A nanobody against a histidine kinase domain protein

The target is a signal transduction histidine kinase dimerisation/phosphoacceptor domain-containing protein from Acetobacteraceae.

Target sequence: MTDDLHDLARPVRHEANNLFAALSGTVEILQRVATTDRDRARADRMREAATRLEALFKGYLSLAAPPPQDGGTDGPKVLELLRPLLVLLLGPGRPVEIEAPPRLRRLAIPVEELQATIMRLAREAAAAAPPQGGLRIVMEAAPAGVSLRIAPFPEGEAPPPVFLPAA

Starting nanobody, numbered sequentially rather than by an antibody scheme: EVQLVESGGGLVQAGESLRLSCAASGSILGLNSMGWYRQPPGKQREGVAAIGFNGGTVYAESVKGRFAISKANAKNTVYLQMNSLRPEDTAVYYCKVNTMIPSYWGQGTQVTVSS

Predicted complex (target, then binder):
Amino acid sequence: MTDDLHDLARPVRHEANNLFAALSGTVEILQRVATTDRDRARADRMREAATRLEALFKGYLSLAAPPPQDGGTDGPKVLELLRPLLVLLLGPGRPVEIEAPPRLRRLAIPVEELQATIMRLAREAAAAAPPQGGLRIVMEAAPAGVSLRIAPFPEGEAPPPVFLPAA
Amino acid sequence: EVQLVESGGGLVQAGESLRLSCAASGSILGLNSMGWYRQPPGKQREGVAAIGFNGGTVYAESVKGRFAISKANAKNTVYLQMNSLRPEDTAVYYCKVNTMIPSYWGQGTQVTVSS
Repeated sequence: MTDDLHDLARPVRHEANNLFAALSGTVEILQRVATTDRDRARADRMREAATRLEALFKGYLSLAAPPPQDGGTDGPKVLELLRPLLVLLLGPGRPVEIEAPPRLRRLAIPVEELQATIMRLAREAAAAAPPQGGLRIVMEAAPAGVSLRIAPFPEGEAPPPVFLPAA
Repeated sequence: EVQLVESGGGLVQAGESLRLSCAASGSILGLNSMGWYRQPPGKQREGVAAIGFNGGTVYAESVKGRFAISKANAKNTVYLQMNSLRPEDTAVYYCKVNTMIPSYWGQGTQVTVSS
């Protein structure tokens, strides 16, 4: 089962990208030709839904078939792809804050291990947070690697950061 | 790249109200959590309030019951209604796109509350 999901990820991603492009093009036309506020609002909601669905789909597929990583794991890129899933983990209405630079040193751990670490820390922080509380995810430079912390937002006791050695 | 422009700051008396606005370039509010932050004189920037893409809100304890965050996705604008202002609310207020990498911040708007 896992091998089939992995083998299908590329053709599924390709077909999904084609479908998202078709949706985007159609919505742009609807937005351009809308003559009422109601029709314009409907087209706007469709664009938001399509964009959101695309981000969720890319994030979910990255668990099955992570992108290739030359020179070690790209921490900020992994976090970016997981972002929509992390929002869902808390519930769509709970705020999430992410603080990370677009570039950090590549990491020695495999992509799959980083993904699992982020998801575990997010679940632990969500369980510790008040029911309506948000999460703050911080990825930042550290000596010889990267520091990762996931804590309640805007306030709350944070666990110690996790250190991720550079490649 | 996202541009964020804060407005609505100013000088007010304690007990009065202000409404801050943060206009965003592009249609980002339906996809992102947004936040308001403040930097009091001589202190580090601190979180004030945040709103999730589906409308859930959180607040710092020091502002609960007095401040309200909201948004209008069609206007690409996030608001912070600040009621019952106190001198300790004096700060530069910033908005941020909380869920984007890299972080996008506004330039800030000054709020000064005199006693």

None of these binders has been made or assayed, so all structures and binding effects are predictions.

After S33T, the predicted affinity for the target is much lower. In the parent sequence, the best design so far, Ser33 of CDR1 hydrogen-bonds to the backbone of target Val96. Threonine keeps the hydroxyl, but its extra methyl may crowd that strand. The mutant has no reliable bound model to confirm this.

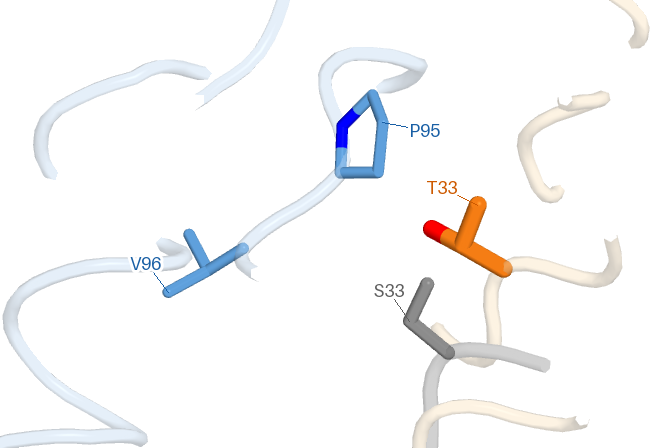
S33T beside target Pro95 and Val96, with the old side chain gray, the new one orange and target residues blue. In every panel, a dashed line is a polar contact in that particular model; the text follows the consensus of the predictions, so the two can differ.

Following G55Y, the modelled complex is much less stable. Gly55 of CDR2 only grazes target Gly93, and the mutant cannot be placed with confidence. The loop may need a backbone conformation that glycine adopts more easily than tyrosine.

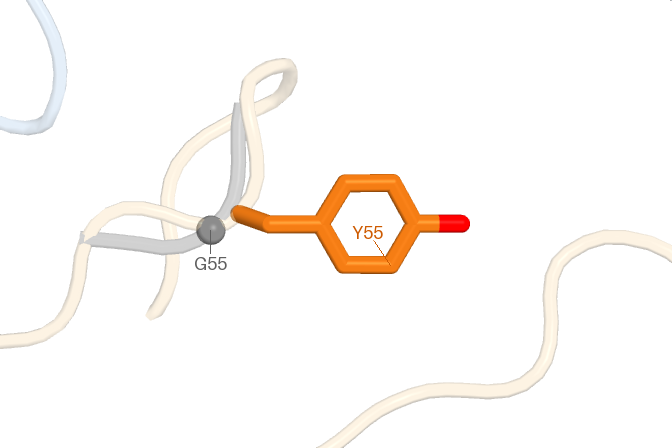
G55Y, with no target residue near enough to be drawn.

S103D is expected to leave the binder holding the target far less tightly. Ser103 of CDR3 lightly contacts target Ile98, Glu99 and Ala100. Aspartate could be repelled by that glutamate, although its placement is uncertain.

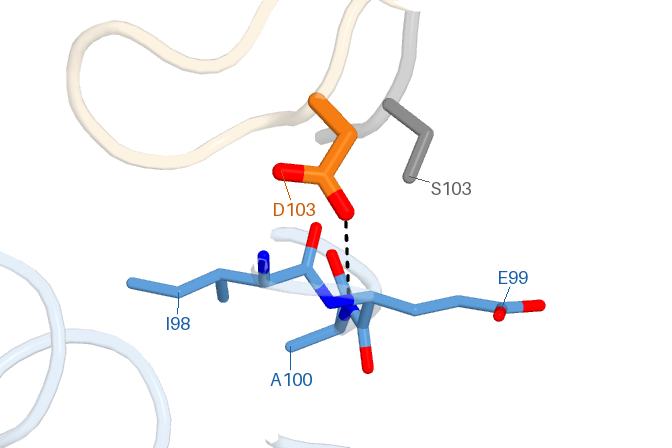
S103D with target Ile98, Glu99 and Ala100.

After T99Q, the computed affinity falls sharply. Thr99 of CDR3 rests against target Arg83 and Val96, and its backbone hydrogen-bonds to the arginine. No dependable complex emerges with glutamine, which may be too long for this space.

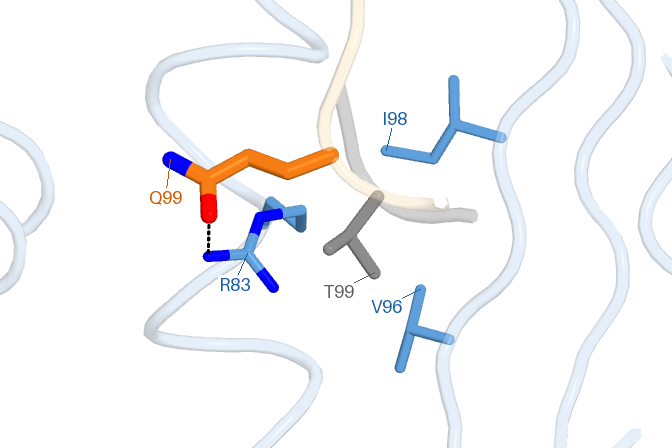
T99Q with target Arg83, Val96 and Ile98.

Following T57L, the complex is predicted to be far less stable. Thr57 of CDR2 has only marginal contact with target Gly93, Pro95 and Gln132, and the mutant's binding mode is unresolved. The contacts do not explain so large a loss.

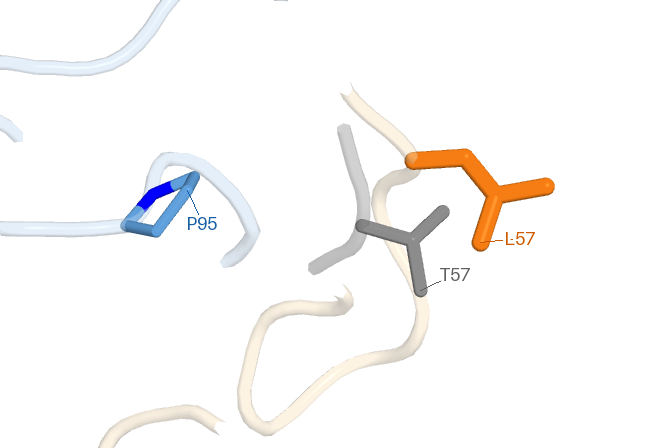
T57L with target Pro95.

Together, L31G, I51Q and G52N are expected to weaken binding greatly. Leu31 of CDR1 lies against target Thr51 and Arg52, packing that glycine cannot supply. In CDR2, Ile51 and Gly52 brush target Pro95, and both become polar amides. Without a credible bound structure or separate mutants, the loss cannot be apportioned.

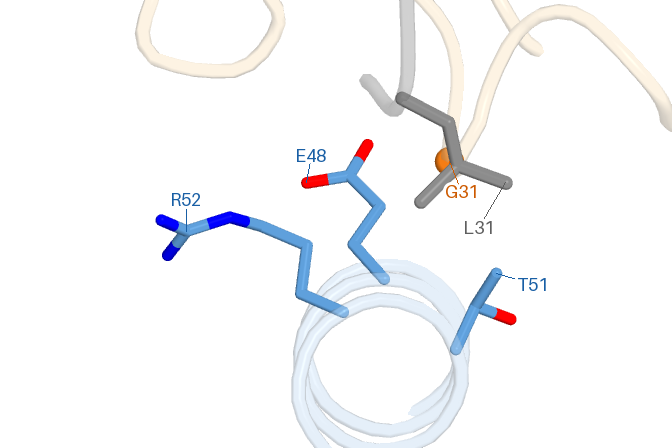
L31G with target Glu48, Thr51 and Arg52.

After G56E, T99Y and I101Y, the predicted affinity is lower. Binder Gly56 shares a backbone hydrogen bond with target Gly93, while binder Ile101 nestles among target Leu79, Glu80, Ile98 and Ala100. Tyrosines may be too bulky there and beside target Arg83, but the new geometry is uncertain and no mutation is isolated.

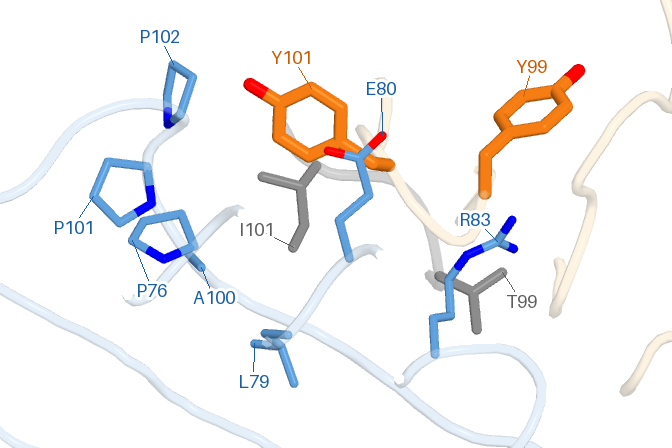
I101Y and T99Y laid onto the parent's pose, with target residues including Leu79, Glu80, Arg83 and Ala100.

Following S33R, the modelled complex is much less stable and has no well-defined arrangement. A long, charged side chain replaces the serine that bonds to target Val96. Since threonine also fares poorly, the site seems to have little spare room.

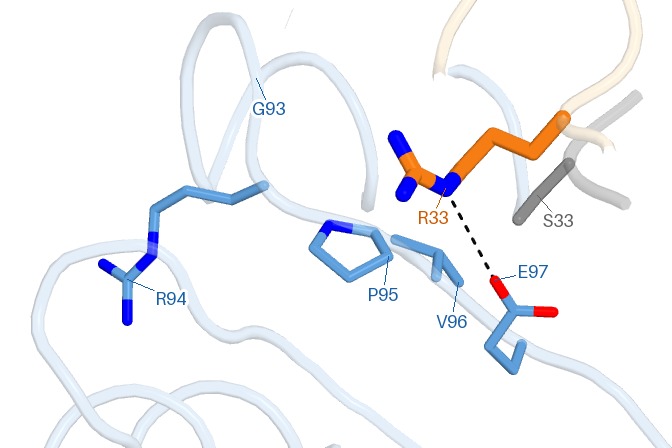
S33R with the target stretch from Gly93 to Glu97.

G30Y, G52Y and P102L are predicted to leave the binder far more weakly bound. Binder Gly30 skims target Glu48, binder Gly52 skims target Gly93 and Pro95, and binder Pro102 rests on the target's own Pro102. Aromatic rings may not fit where the glycines sit, though no trustworthy model singles out a cause. The parent sequence is still the starting one.

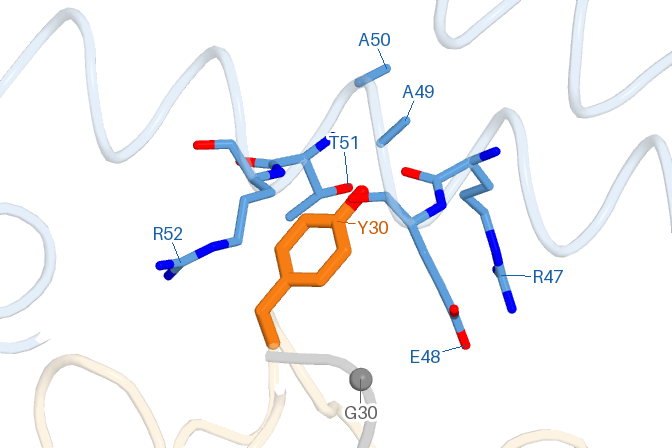
G30Y laid onto the parent's pose, with target Arg47 through Arg52.

After P102R, the predicted affinity is much higher. The proline-to-proline contact of CDR3 disappears, and the new arginine only just reaches target Arg83, but the whole binder shifts. Its Leu29 now packs against target Arg47 and Thr51, and its Gly30 backbone hydrogen-bonds to target Glu48. In exchange, binder Leu31 and Phe53 lose their packing on target Thr51 and Arg52, respectively, and binder Ser33 loses its bond to target Val96. The benefit therefore appears indirect, perhaps because a loop freed of proline lets the binder settle differently. This design becomes the parent sequence.

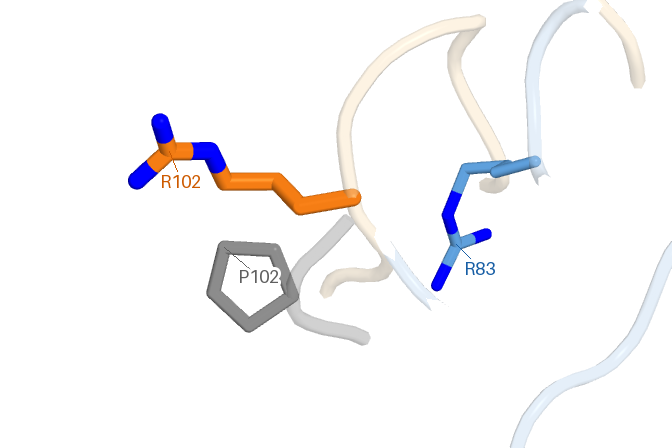
P102R with target Arg83, the earlier binder laid onto the new pose.

Following L29F, F53S and G56D, the computed complex is more stable. In CDR1, Phe29 keeps the leucine's contacts with target Arg47 and Thr51 and extends to Asp44 and Glu48, its broad ring plausibly covering the carbon portions of these helical side chains. In CDR2, Ser53 gives up the phenylalanine's packing on target Pro92 and Gly93, while Asp56 sits more closely against target Gln132 than glycine does.

Elsewhere, binder Asn32 trades a hydrogen bond to the backbone of target Gly93 for one to that of Val96. Binder Lys96 loses packing on target Glu97 but bonds to the backbone of target Ile98, and binder Trp105 meets target Glu99. No mutation can be credited alone, and all three enter the parent sequence.

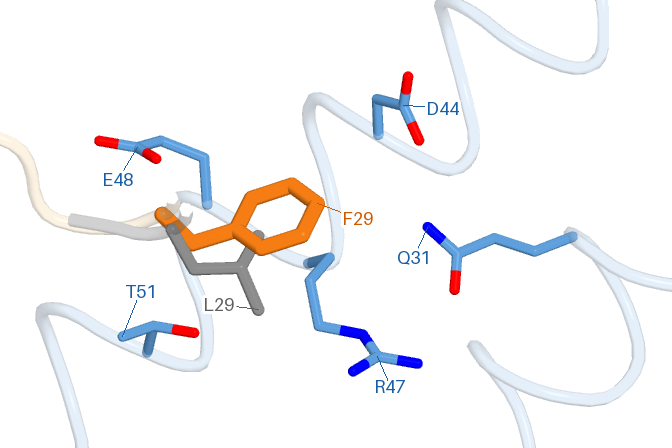
L29F with target Gln31, Asp44, Arg47, Glu48 and Thr51.

R102K is expected to leave the binder holding the target about as tightly. Lysine, like arginine, makes only glancing contact with target Arg83, which suggests that the guanidinium group is dispensable. Both are flexible and positive, so the comparison cannot separate charge from the removal of proline. The parent sequence keeps Arg102.

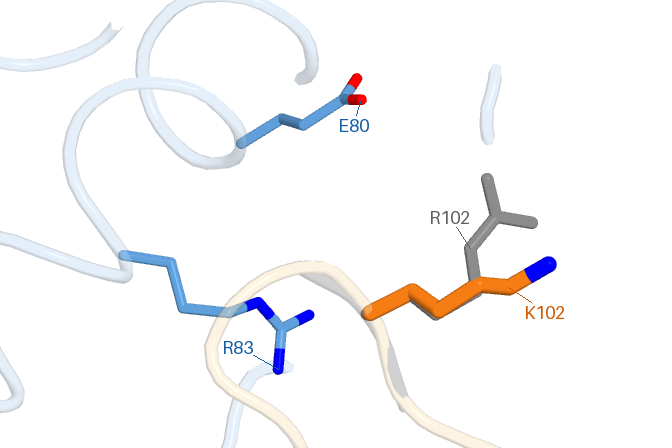
R102K with target Glu80 and Arg83.

After L31F, the modelled affinity is lower. The backbone of binder Leu31 hydrogen-bonds to target Arg52, whereas phenylalanine merely brushes that residue and target Glu48. The bond from binder Lys96 to target Ile98 also goes, so accommodating the ring may disturb the fit beyond CDR1.

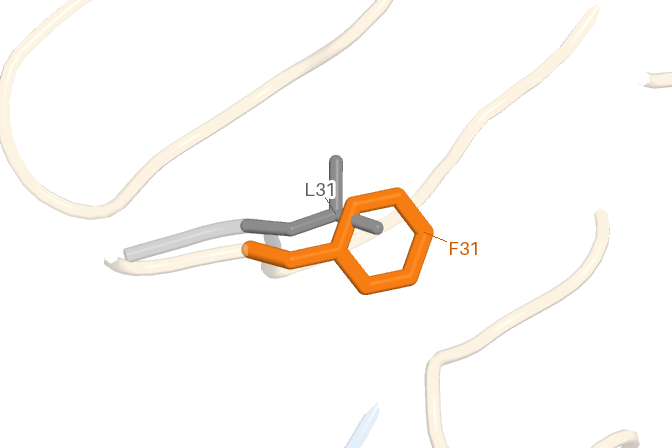
L31F, with no target residue close enough to appear.

Following D56N, T57P and M100A, the predicted complex is less stable. Binder Asn56 adds a hydrogen bond to target Gln132, which Pro57, like the threonine it replaces, hardly contacts. Met100 of CDR3 lies against target Arg52, Leu56 and Pro84, whereas alanine only skims Arg83, Pro84 and Val87. Binder Leu31 and Ile101 lose their backbone bonds to target Arg52 and Arg83, and binder Asn32 loses its packing on target Val87. Removing methionine's long nonpolar chain is a likely cause, though it is not tested alone.

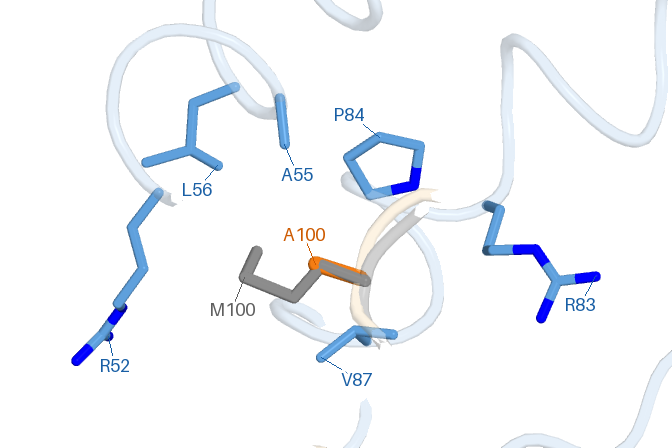
M100A with target Arg52, Ala55, Leu56, Arg83, Pro84 and Val87.

N98Q is predicted to leave the binder less tightly bound. Asn98 of CDR3 hydrogen-bonds to target Glu97. Glutamine, one methylene longer, instead rests on target Val96 and bonds to its backbone. Binder Asn32 switches from that backbone to target Gly93, and binder Asn54 gains a bond to target Pro92, but binder Tyr37 and Lys96 lose hydrogen bonds to target Glu97 and Ile98. The new bonds apparently do not repay the disruption along the strand.

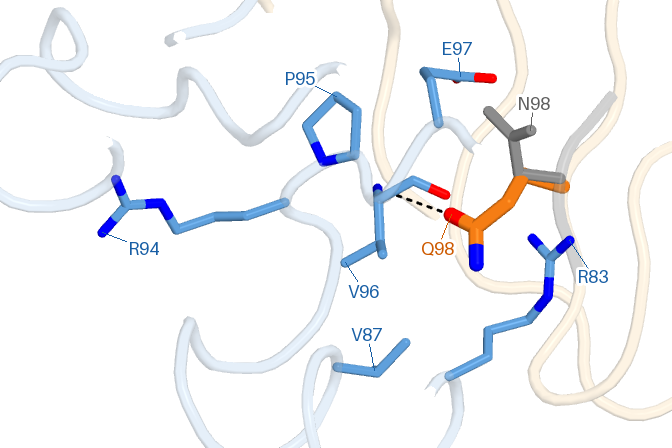
N98Q with target Arg83, Val87 and Arg94 through Glu97.

After Y59P, N98H and T99W, the computed affinity is much lower, and no convincing bound arrangement is found. Binder Tyr59 and Thr99 only graze target Pro154 and Arg83, respectively. Proline could distort the binder's backbone, tryptophan could crowd the interface, and histidine may not reproduce the asparagine's bond to target Glu97.

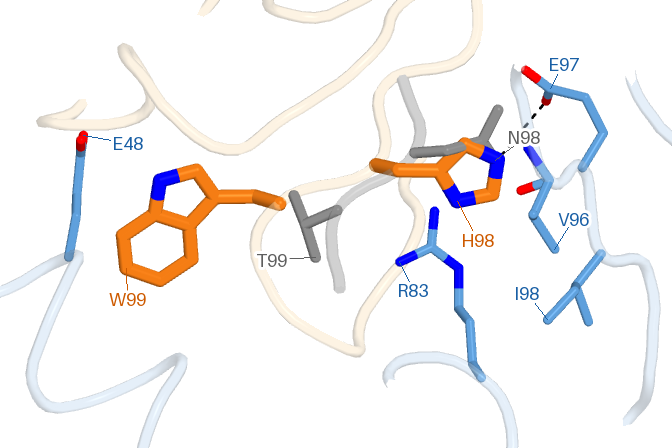
N98H and T99W with target Glu48, Arg83 and Val96 through Ile98.

Following G52N, N98H and S103R, the complex is predicted to be much less stable, with its geometry undetermined. Binder Gly52 sits at the edge of target Gly93, while binder Asn98 and Ser103 hydrogen-bond to target Glu97 and Arg83. Both bonds are put at risk, and the new arginine may repel target Arg83, but the individual effects are unknown.

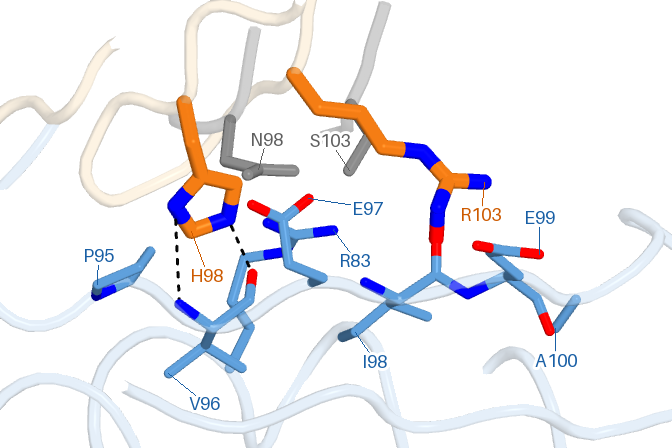
N98H and S103R with target Arg83 and Pro95 through Ala100.

The best design overall carries L29F, F53S, G56D and P102R, and is predicted to bind much more tightly than the starting nanobody, through a confidently modelled interface.

Final sequence: EVQLVESGGGLVQAGESLRLSCAASGSIFGLNSMGWYRQPPGKQREGVAAIGSNGDTVYAESVKGRFAISKANAKNTVYLQMNSLRPEDTAVYYCKVNTMIRSYWGQGTQVTVSS

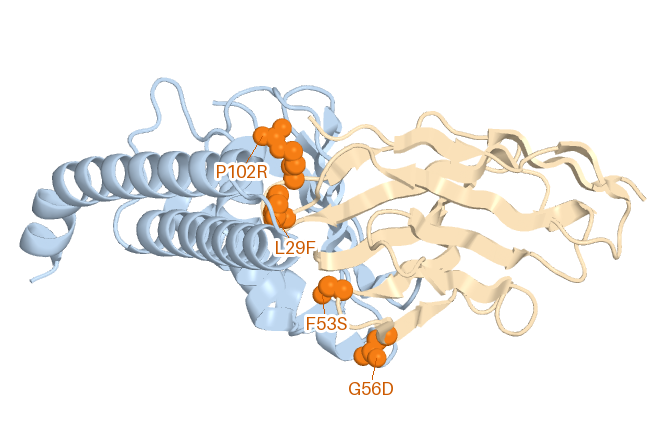
The whole final complex, with the target pale blue, the binder pale orange and side chains that differ from the start as orange spheres.

The predictions favor a binder that brings nonpolar side chains to the target's helices: an aromatic ring at position 29 against target Asp44, Arg47, Glu48 and Thr51, and methionine at 100 against target Arg52, Leu56 and Pro84, though both preferences are inferred from combined mutations. Along the target strand around Glu97, they favor precisely placed polar groups from binder Asn32, Tyr37, Lys96 and Asn98, with the lysine forming a salt bridge. Binder Ser103 and the backbone at 30, 31 and 101 supply hydrogen bonds to target Glu48, Arg52 and Arg83, while binder Ala50, Asp56 and Val58 cover the surface around target Pro95, Gln132 and Phe153.

At binder position 102, the predictions prefer arginine or lysine to proline, despite little direct contact. They disfavor enlarging binder Leu31 or Asn98 and, at least in the starting pose, larger side chains at 33, 55, 57 and 99 or an aspartate at 103.